Side-chain requirements of a minibinder against a bacterial MPN domain protein

A surface that mixes nonpolar side chains with charges of both signs poses a chemical problem: a binder must cover the former without stranding the latter away from water or a partner. The site examined here, a mostly helical patch on a bacterial MPN domain-containing protein, is such a surface.

The target sequence is: MDIKKESKISSFTVHDLPKPERPRERLGKYGAEALSAQELLALVLGRGIPKKSVMNIAQELLSKFGNIKAISEATIEELSQIRGIGFAKAAQIKACFELGKRGDLEPELIDCNIKNPQNVVRAIRASIKDKAKEHFKLIILNPRNKIIAISTISIGTLNASLVHPREVFKEAIIHNAASVVLVHNHPSGDTEPSEEDLKITKRLIEAGEILGIEVLDHIIIAKNDFCSFKERGLL

The starting design, a 75-residue minibinder, is: MSAEYFKEALSQLLRDDGSDPELERLKNEAAAALEAGDRARFRRVLRRLLLAAGPEFATDEIVDYVVDAVIRLAQ

Predicted complex (target, then binder):
Amino acid sequence: MDIKKESKISSFTVHDLPKPERPRERLGKYGAEALSAQELLALVLGRGIPKKSVMNIAQELLSKFGNIKAISEATIEELSQIRGIGFAKAAQIKACFELGKRGDLEPELIDCNIKNPQNVVRAIRASIKDKAKEHFKLIILNPRNKIIAISTISIGTLNASLVHPREVFKEAIIHNAASVVLVHNHPSGDTEPSEEDLKITKRLIEAGEILGIEVLDHIIIAKNDFCSFKERGLL
Amino acid sequence: MSAEYFKEALSQLLRDDGSDPELERLKNEAAAALEAGDRARFRRVLRRLLLAAGPEFATDEIVDYVVDAVIRLAQ
């Protein structure tokens, strides 16, 4: 025990907060989305060590790595360089981010064939966090109709100003698309294509034909259902 | 692919409302090259049109695809 001098480490702990201000209590009252990154990390870490609070450990994580993405990519060894994070706490951090990745199913679509729209719908529905807004996404395929990328083109009310051929096909070309599938959600729960959906789709098909990038389908996702333009004969 | 369809699709890609004199000049030059059967000139002018949409649209693969498609229409 030779930690007699941990200069600059605050003795502040979670127990130094009023009970309603503690991360656990705040989560219970306001939900996880109300917590800061530091508070969320503190909850994952659980407890601090003598003379180093879990909040200070969480702040040191953020300071050392710069952002959440960098923390998520850190190895057990890199995480354990922080005093107060041993193998168990580093494993908890890795497990937390791995669970989050598995809740996002879009990366699992890479190399999948587009012929099974149910898997695509399930993964994209799960990835849309603000379901009150329309998200327009582009599924990018190689010549073998395998998914190589999924890009978000716009978020907000769907219209020609937000989803237009130049921006869609710029994204497709950057990813070396052979073909694409269009996807967006309807917050209303109605999968029926709007007039604007039909107009945007026609424009994108026409532009794609010029560029040699086929639009294979347009999929409208609702809470419990979906519509495929191809299955409906709209393509 | 009809010539009308091609022109409309190109305008959609370029977000061209017809007000840019340089784009109109290039479209006229492309039409003249196509009428003259001048594939090399048409290709060069078409690349400039596609470059106006962005450098990623002016690759050899895309330019050659569009040239071939348009020349088949003009026959």
């Amino acid at each position: 025990m030779d930690i007699k001098k941990e200069s600059k480490i605050s003795s502040f702990t979670v127990h130094d907060l009023p009970k309603p201000e503690r991360p656990r209590e705040r989560l219970g009252k306001y939900g996880a989305e109300a917590l800061s990154a530091q508070e969320l990390l503190a909850l994952v870490l659980g407890r601090g060590i003598p003379k180093k609070s879990v909040m200070n450990i969480a702040q040191e994580l953020l300071s050392k790595f710069g952002n959440i993405k960098a923390i998520s990519e850190a190895t057990i060894e890199e995480l354990s360089q922080i005093r107060g994070i041993g193998f168990a706490k580093a494993a908890q951090i890795k497990a937390c981010f791995e669970l989050g990745k598995r809740g996002d199913l879009e990366p699992e679509l890479i190399d999948c064939n587009i012929k099974n729209p149910q898997n695509v719908v399930r993964a994209i529905r799960a990835s849309i966090k603000d379901k009150a807004k329309e998200h327009f996404k582009l599924i990018i395929l190689n010549p073998r109709n395998k998914i190589i990328a999924i890009s978000t083109i716009s978020i907000g009310t769907l219209n020609a100003s937000l989803v237009h051929p130049r921006e869609v096909f710029k994204e497709a070309i950057i990813h070396n698309a052979a073909s694409v599938v269009l996807v967006h959600n309807h917050p209303s729960g109605d999968t029926e294509p709007s007039e604007e959906d039909l107009k945007i789709t026609k424009r994108l098909i026409e532009a794609g034909e010029i560029l040699g990038i086929e639009v294979l389908d347009h999929i409208i996702i609702a809470k419990n259902d979906f519509c495929s333009f191809k299955e409906r004969g709209l393509l | 692919m009809s010539a009308e369809y091609f022109k409309e699709a190109l305008s959609q890609l370029l977000r061209d409302d017809g007000s840019d004199p340089e784009l109109e000049r290039l479209k006229n030059e492309a039409a003249a090259a196509l009428e003259a059967g001048d594939r090399a000139r048409f290709r060069r002018v078409l690349r400039r049109l596609l470059l106006a949409a962005g450098p990623e649209f002016a690759t050899d693969e895309i330019v050659d695809y569009v040239v071939d498609a348009v020349i088949r229409l003009a026959q």

Every structure, and every verdict on whether binding rises, falls or stays level, is computed rather than measured. Each candidate is made from the baseline, the best design so far, and compared with it. Mutations are always in the binder, and residues numbered above 75 belong to the target. The starting design cannot be placed reliably on the target.

Provided Q12R, L13I and F57A are present, the binder's hold on the target is predicted to loosen. Helix 1 gains a positive charge and a β-branched side chain, while a loop loses an aromatic ring. Neither design has a dependable bound structure, so contacts cannot explain the result, and the mutations are dropped.

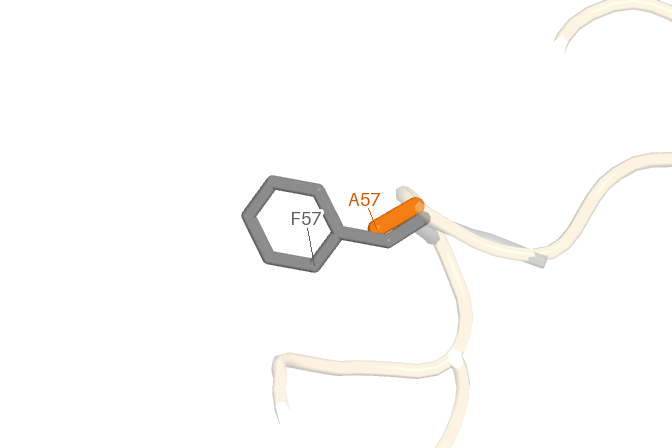
F57A, with the old binder laid onto the new pose and no target residue near enough to draw; close-ups show old side chains in gray, new ones in orange and target residues in blue. Throughout, dashed lines are the polar contacts of just the one model drawn; the discussion ignores those that don't recur across predictions.

Consider Q12R with Y65I. Relative to the baseline, predicted affinity is lowered. Y65I exchanges a phenol on helix 4 for a smaller aliphatic group, but the binding geometry remains unresolved, and the starting design stays in place.

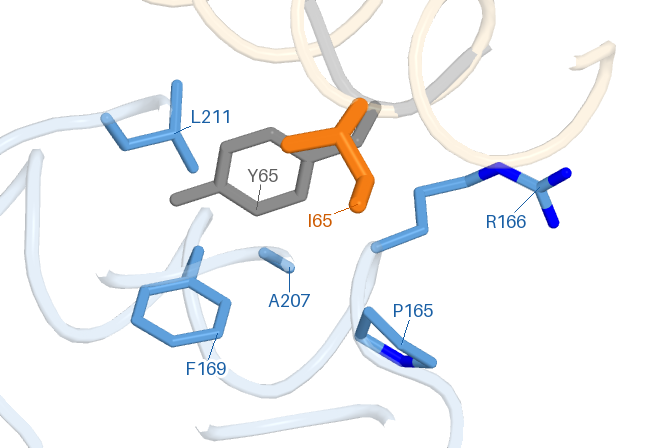
Y65I near target P165, R166, F169, A207 and L211, with the old binder laid onto the new pose.

The pairing of Y5R and Q12R amounts to a downgrade in modelled binding. It adds two positive charges to helix 1. With no trustworthy placement before or after, what those charges face is unknown, and neither is kept.

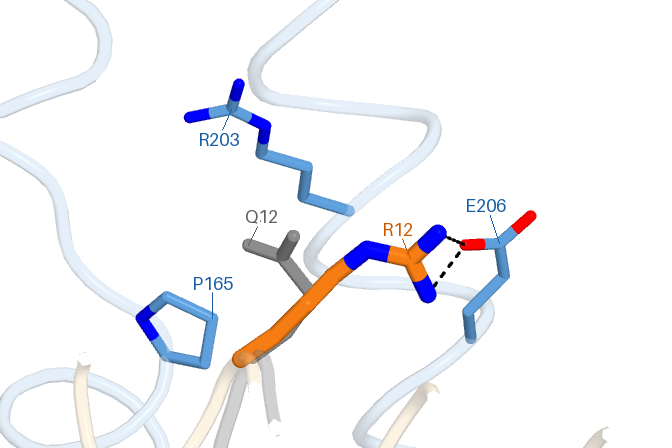
Q12R with target P165, R203 and E206.

Next is the binder carrying Q12R, A52R and Y65L, which is predicted to underperform the baseline. Arginines enter helices 1 and 3 and leucine enters helix 4, again without a settled interface, and the baseline stands. Every candidate so far shares Q12R, which makes it a plausible liability, although it never appears alone.

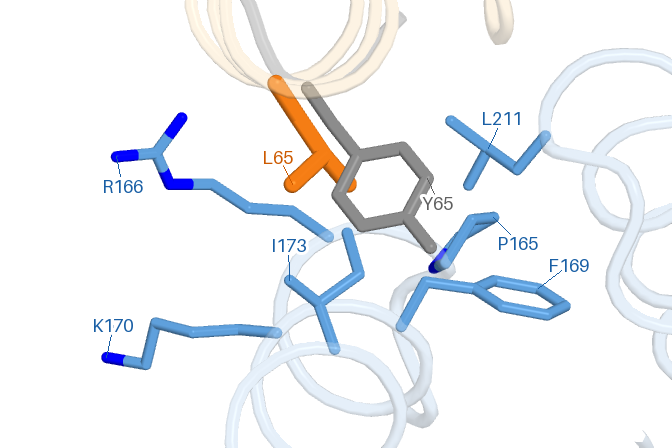
Y65L near target R166, F169, I173 and L211, with the old binder laid onto the new pose.

The combination of R15D and Y65R seems to help predicted binding greatly. The binder now takes a defined position, in which loop residue D15 forms a salt bridge with target R203. On helix 4, R65 hydrogen-bonds to the target backbone at A177 and G212 and rests against I213. Reversing the charge at position 15 plausibly turns repulsion into attraction, but either mutation could drive the gain. Both enter the baseline.

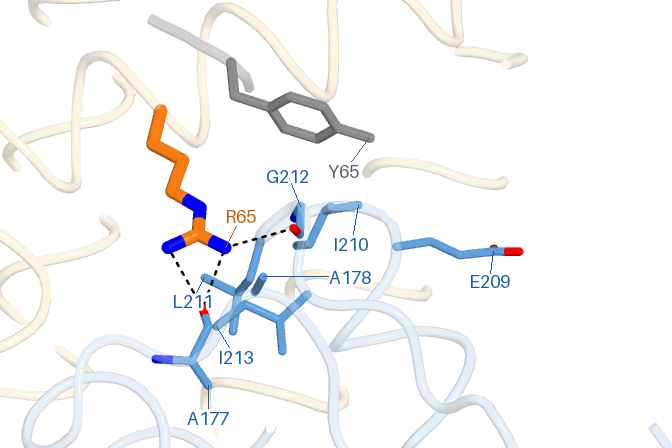
Y65R with target residues including A177, G212 and I213.

With A69V and V70F in place, the binder's hold is expected to loosen sharply. In the baseline, these helix 4 residues sit beside the target's E209 to G212 stretch, with A69 grazing it and V70 lying against I210. Enlarging both leaves no reliable bound structure, perhaps because the phenyl ring crowds I210. The pair is discarded.

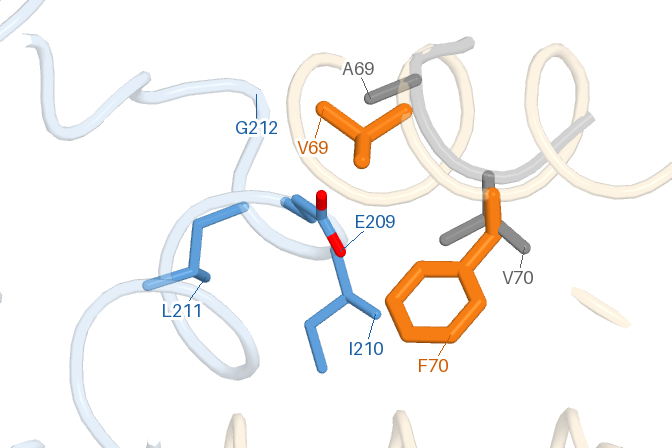
A69V and V70F laid onto the earlier pose, beside target E209, I210, L211 and G212.

Take E56I with V70L. Computed affinity falls far below that of the baseline, which is retained. Binder loop residue E56 lies against target K170, and V70 against I210, whereas the variant has no dependable placement. Isoleucine removes a negative charge beside a lysine, and leucine reshapes a nonpolar contact, so either could be responsible.

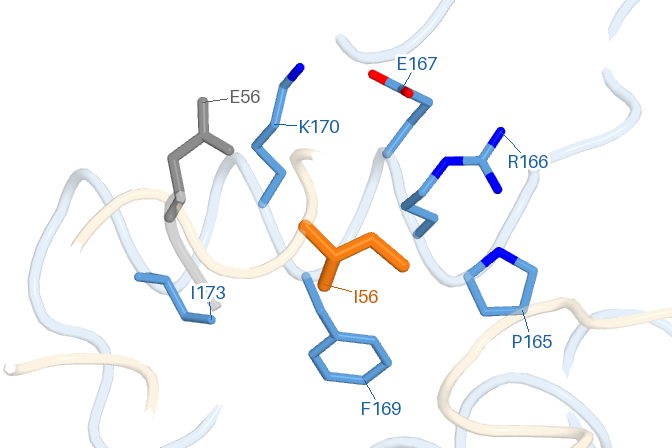
E56I laid onto the earlier pose, near target R166, K170 and I173.

Think of Y5T with A9S as a downgrade to predicted binding. On helix 1, Y5 leans on target E206 and hydrogen-bonds to E209, while the shorter threonine makes no lasting contact. S9 keeps alanine's contact with I210 and bonds to the E206 backbone, but binder R65 loses its bond to G212. The new polar contact apparently fails to offset these losses, and the baseline is unchanged.

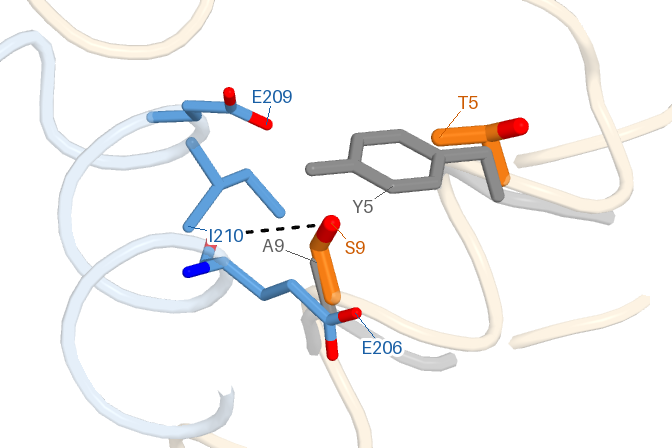
A9S and Y5T with target E206, E209 and I210.

The candidate carrying L10Y, L14N and E56Q falls far short of the baseline in modelled binding and is set aside. Binder L10 on helix 1 meets target I210, the L14 backbone bonds to R166, and E56 meets K170, but all three replacements merely brush the target. Binder Y5, F6 and Q12 gain packing while M1, A53 and F57 lose some, suggesting an unfavorable shift across the interface.

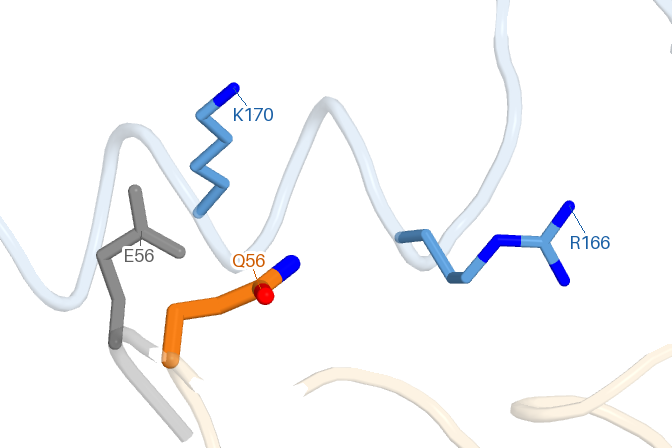
E56Q with target R166 and K170.

Together, E8H and I62V seem to help computed binding. On helix 1, E8 has no persistent partner, whereas H8 hydrogen-bonds to target E206. Removing a carboxylate near that glutamate may also ease repulsion. On helix 4, the smaller V62 preserves the contact with target I173, and R65 adds a bond to the A178 backbone. Their contributions cannot be separated, and both mutations are carried forward.

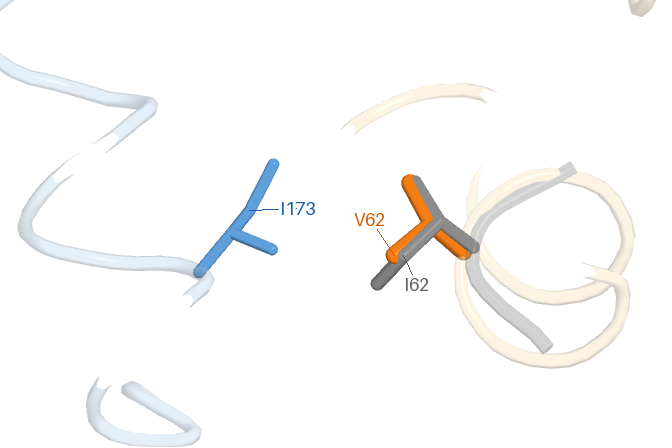
I62V with target I173.

Provided Y5I and L13Q are present, the predicted hold weakens greatly. Isoleucine lacks the hydroxyl that Y5 offers to target E209, and glutamine puts a polar amide where L13, also on helix 1, meets target L211. Burying an amide against hydrocarbon is generally costly, which may contribute. The variant cannot be positioned reliably and is dropped.

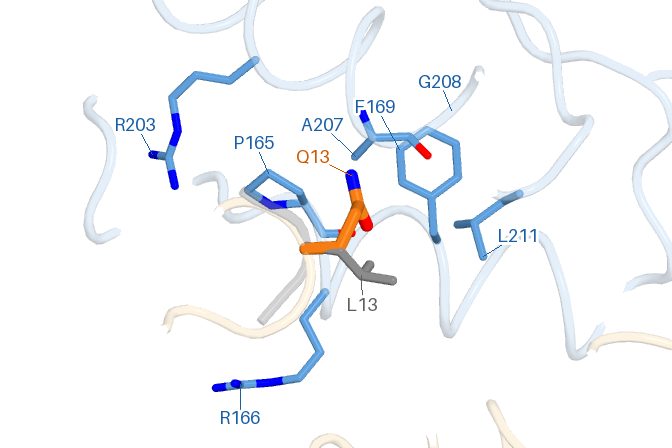
L13Q laid onto the earlier pose, near target F169, A207 and L211.

Consider L50V with F57L. Modelled affinity is greatly lowered, so the baseline remains. Binder loop residue F57 nestles among target R166, F169, K170, I173 and L211, while L50 on helix 3 has no consistent target contact. The variant loses its defined placement. Leucine probably fills the space less well than a phenyl ring, though L50V could also disturb the binder's fold.

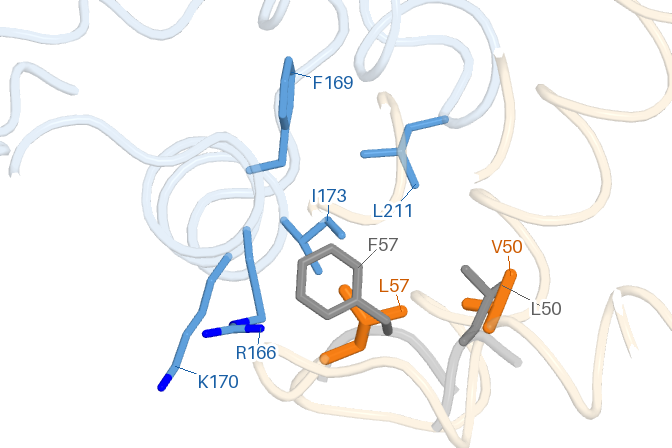
F57L and L50V laid onto the earlier pose, with target R166, F169, K170, I173 and L211.

The set Y5S, A9L and A53S is a large downgrade to expected binding and is not kept. In the baseline, Y5 engages target E206 and E209, A9 fits against E206 and I210, and A53 on helix 3 touches R166. The variant's geometry is uncertain, but serine at position 5 may be too short and leucine at position 9 too bulky.

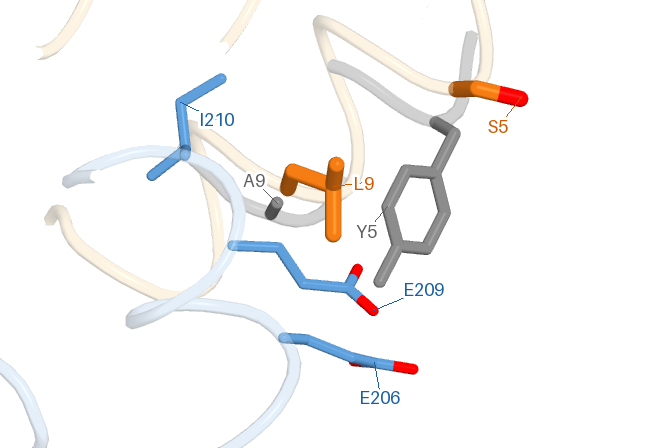
A9L and Y5S with target E206, E209 and I210.

A binder bearing Y5H and V62E underperforms the baseline in predicted binding. H5 only skims target E209, giving up tyrosine's hydrogen bond and its contact with E206. E62 still touches I173, though a carboxylate is presumably a poorer neighbor for it than valine. Binder A9 also loses contact with E206, and R65 its bond to A178. Neither mutation is retained.

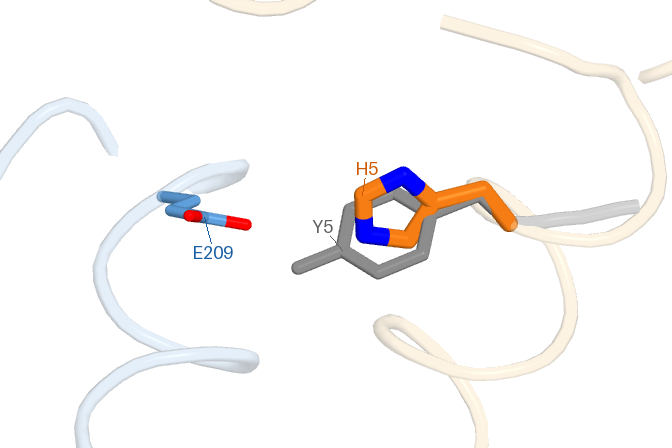
Y5H beside target E209, with the old binder laid onto the new pose.

The helix 4 mutations R65Q, V66S and A69I seem to help modelled binding. Q65 trades arginine's bonds to the target backbone at A177, A178 and G212 for a bond to the L211 backbone. S66 replaces valine's packing against L211 with a bond to the I210 backbone, and I69 settles against G212, which alanine only grazed. Binder L13 gains contact with A207, while D15 loses packing against H164. Backbone groups exposed where the target helix ends may suit these neutral polar side chains. All three mutations join the baseline.

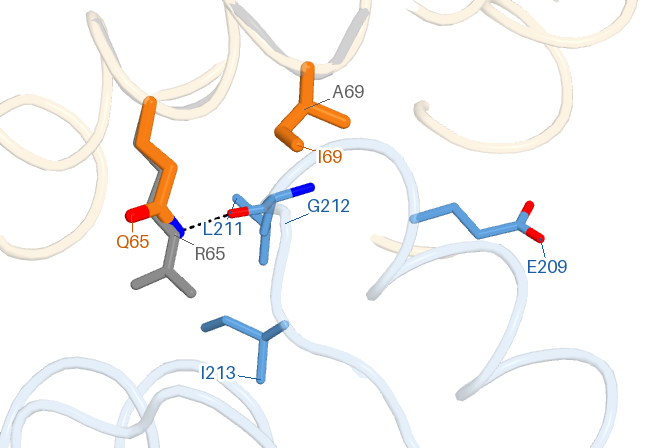
R65Q and A69I near target E209, L211, G212 and I213, with the old binder laid onto the new pose.

With A53W and V70W present, the hold is predicted to loosen markedly. W53 extends alanine's contact with target R166 to P165 and adds a backbone hydrogen bond to R166. W70 keeps valine's contact with I210 and also packs against E209, bonding to its backbone. However, helix 1 loses the bond from Q12 to R203, the contact of L13 with F169 and the backbone bond from L14 to R166. The indoles may wedge that helix out of position, and both are rejected.

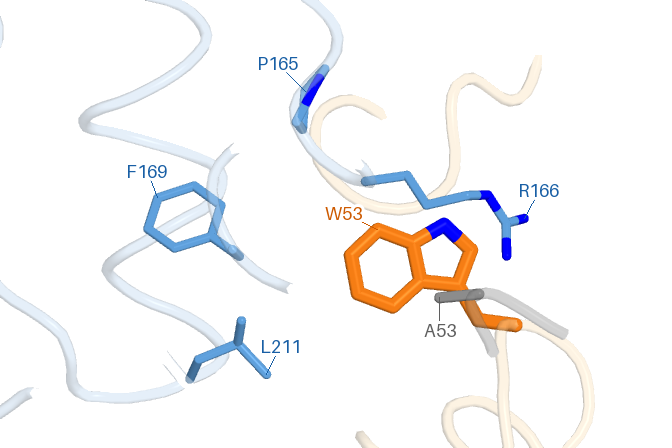
A53W with target P165, R166, F169 and L211.

The best design overall carries E8H, R15D, I62V, Y65Q, V66S and A69I. It has a confidently modelled interface and is predicted to bind far better than the starting design.

Its sequence is: MSAEYFKHALSQLLDDDGSDPELERLKNEAAAALEAGDRARFRRVLRRLLLAAGPEFATDEVVDQSVDIVIRLAQ

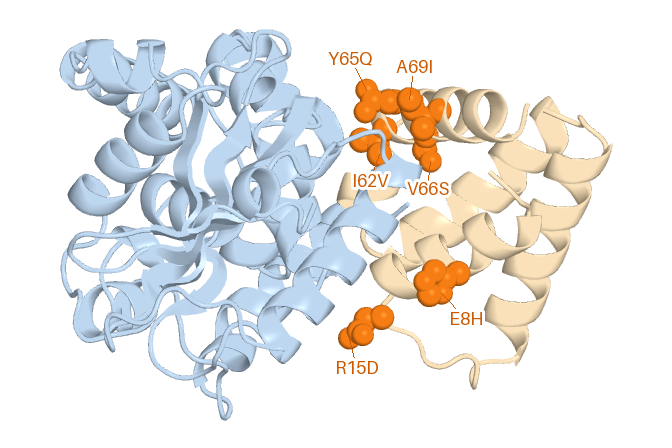
The final complex, with the target in pale blue, the binder in pale orange and side chains that differ from the start as orange spheres.

The predictions favor a nonpolar center with matched polar groups around it, although every preference is inferred from mutations made in combination. At the center, binder L13 and an aromatic F57 cover target F169 and L211, L10 and V70 meet I210, and an aliphatic residue at position 62 meets I173. Around them, acidic D15 and E56 pair with target R203 and K170, while Y5, H8 and Q12 hydrogen-bond to E209, E206 and R203, respectively. Neutral polar Q65 and S66 engage the target backbone at the end of its helix, with I69 resting on G212.

The predictions also favor keeping alanine at binder positions 9 and 53 and valine at 70, since extra bulk can add local contacts while costing others. The changes to avoid are those that accompany weaker computed binding: replacing Y5, shrinking F57, removing the charge of E56, placing arginine at position 12 near target R203, and putting polar groups at positions 13 and 62, which face the target's nonpolar side chains.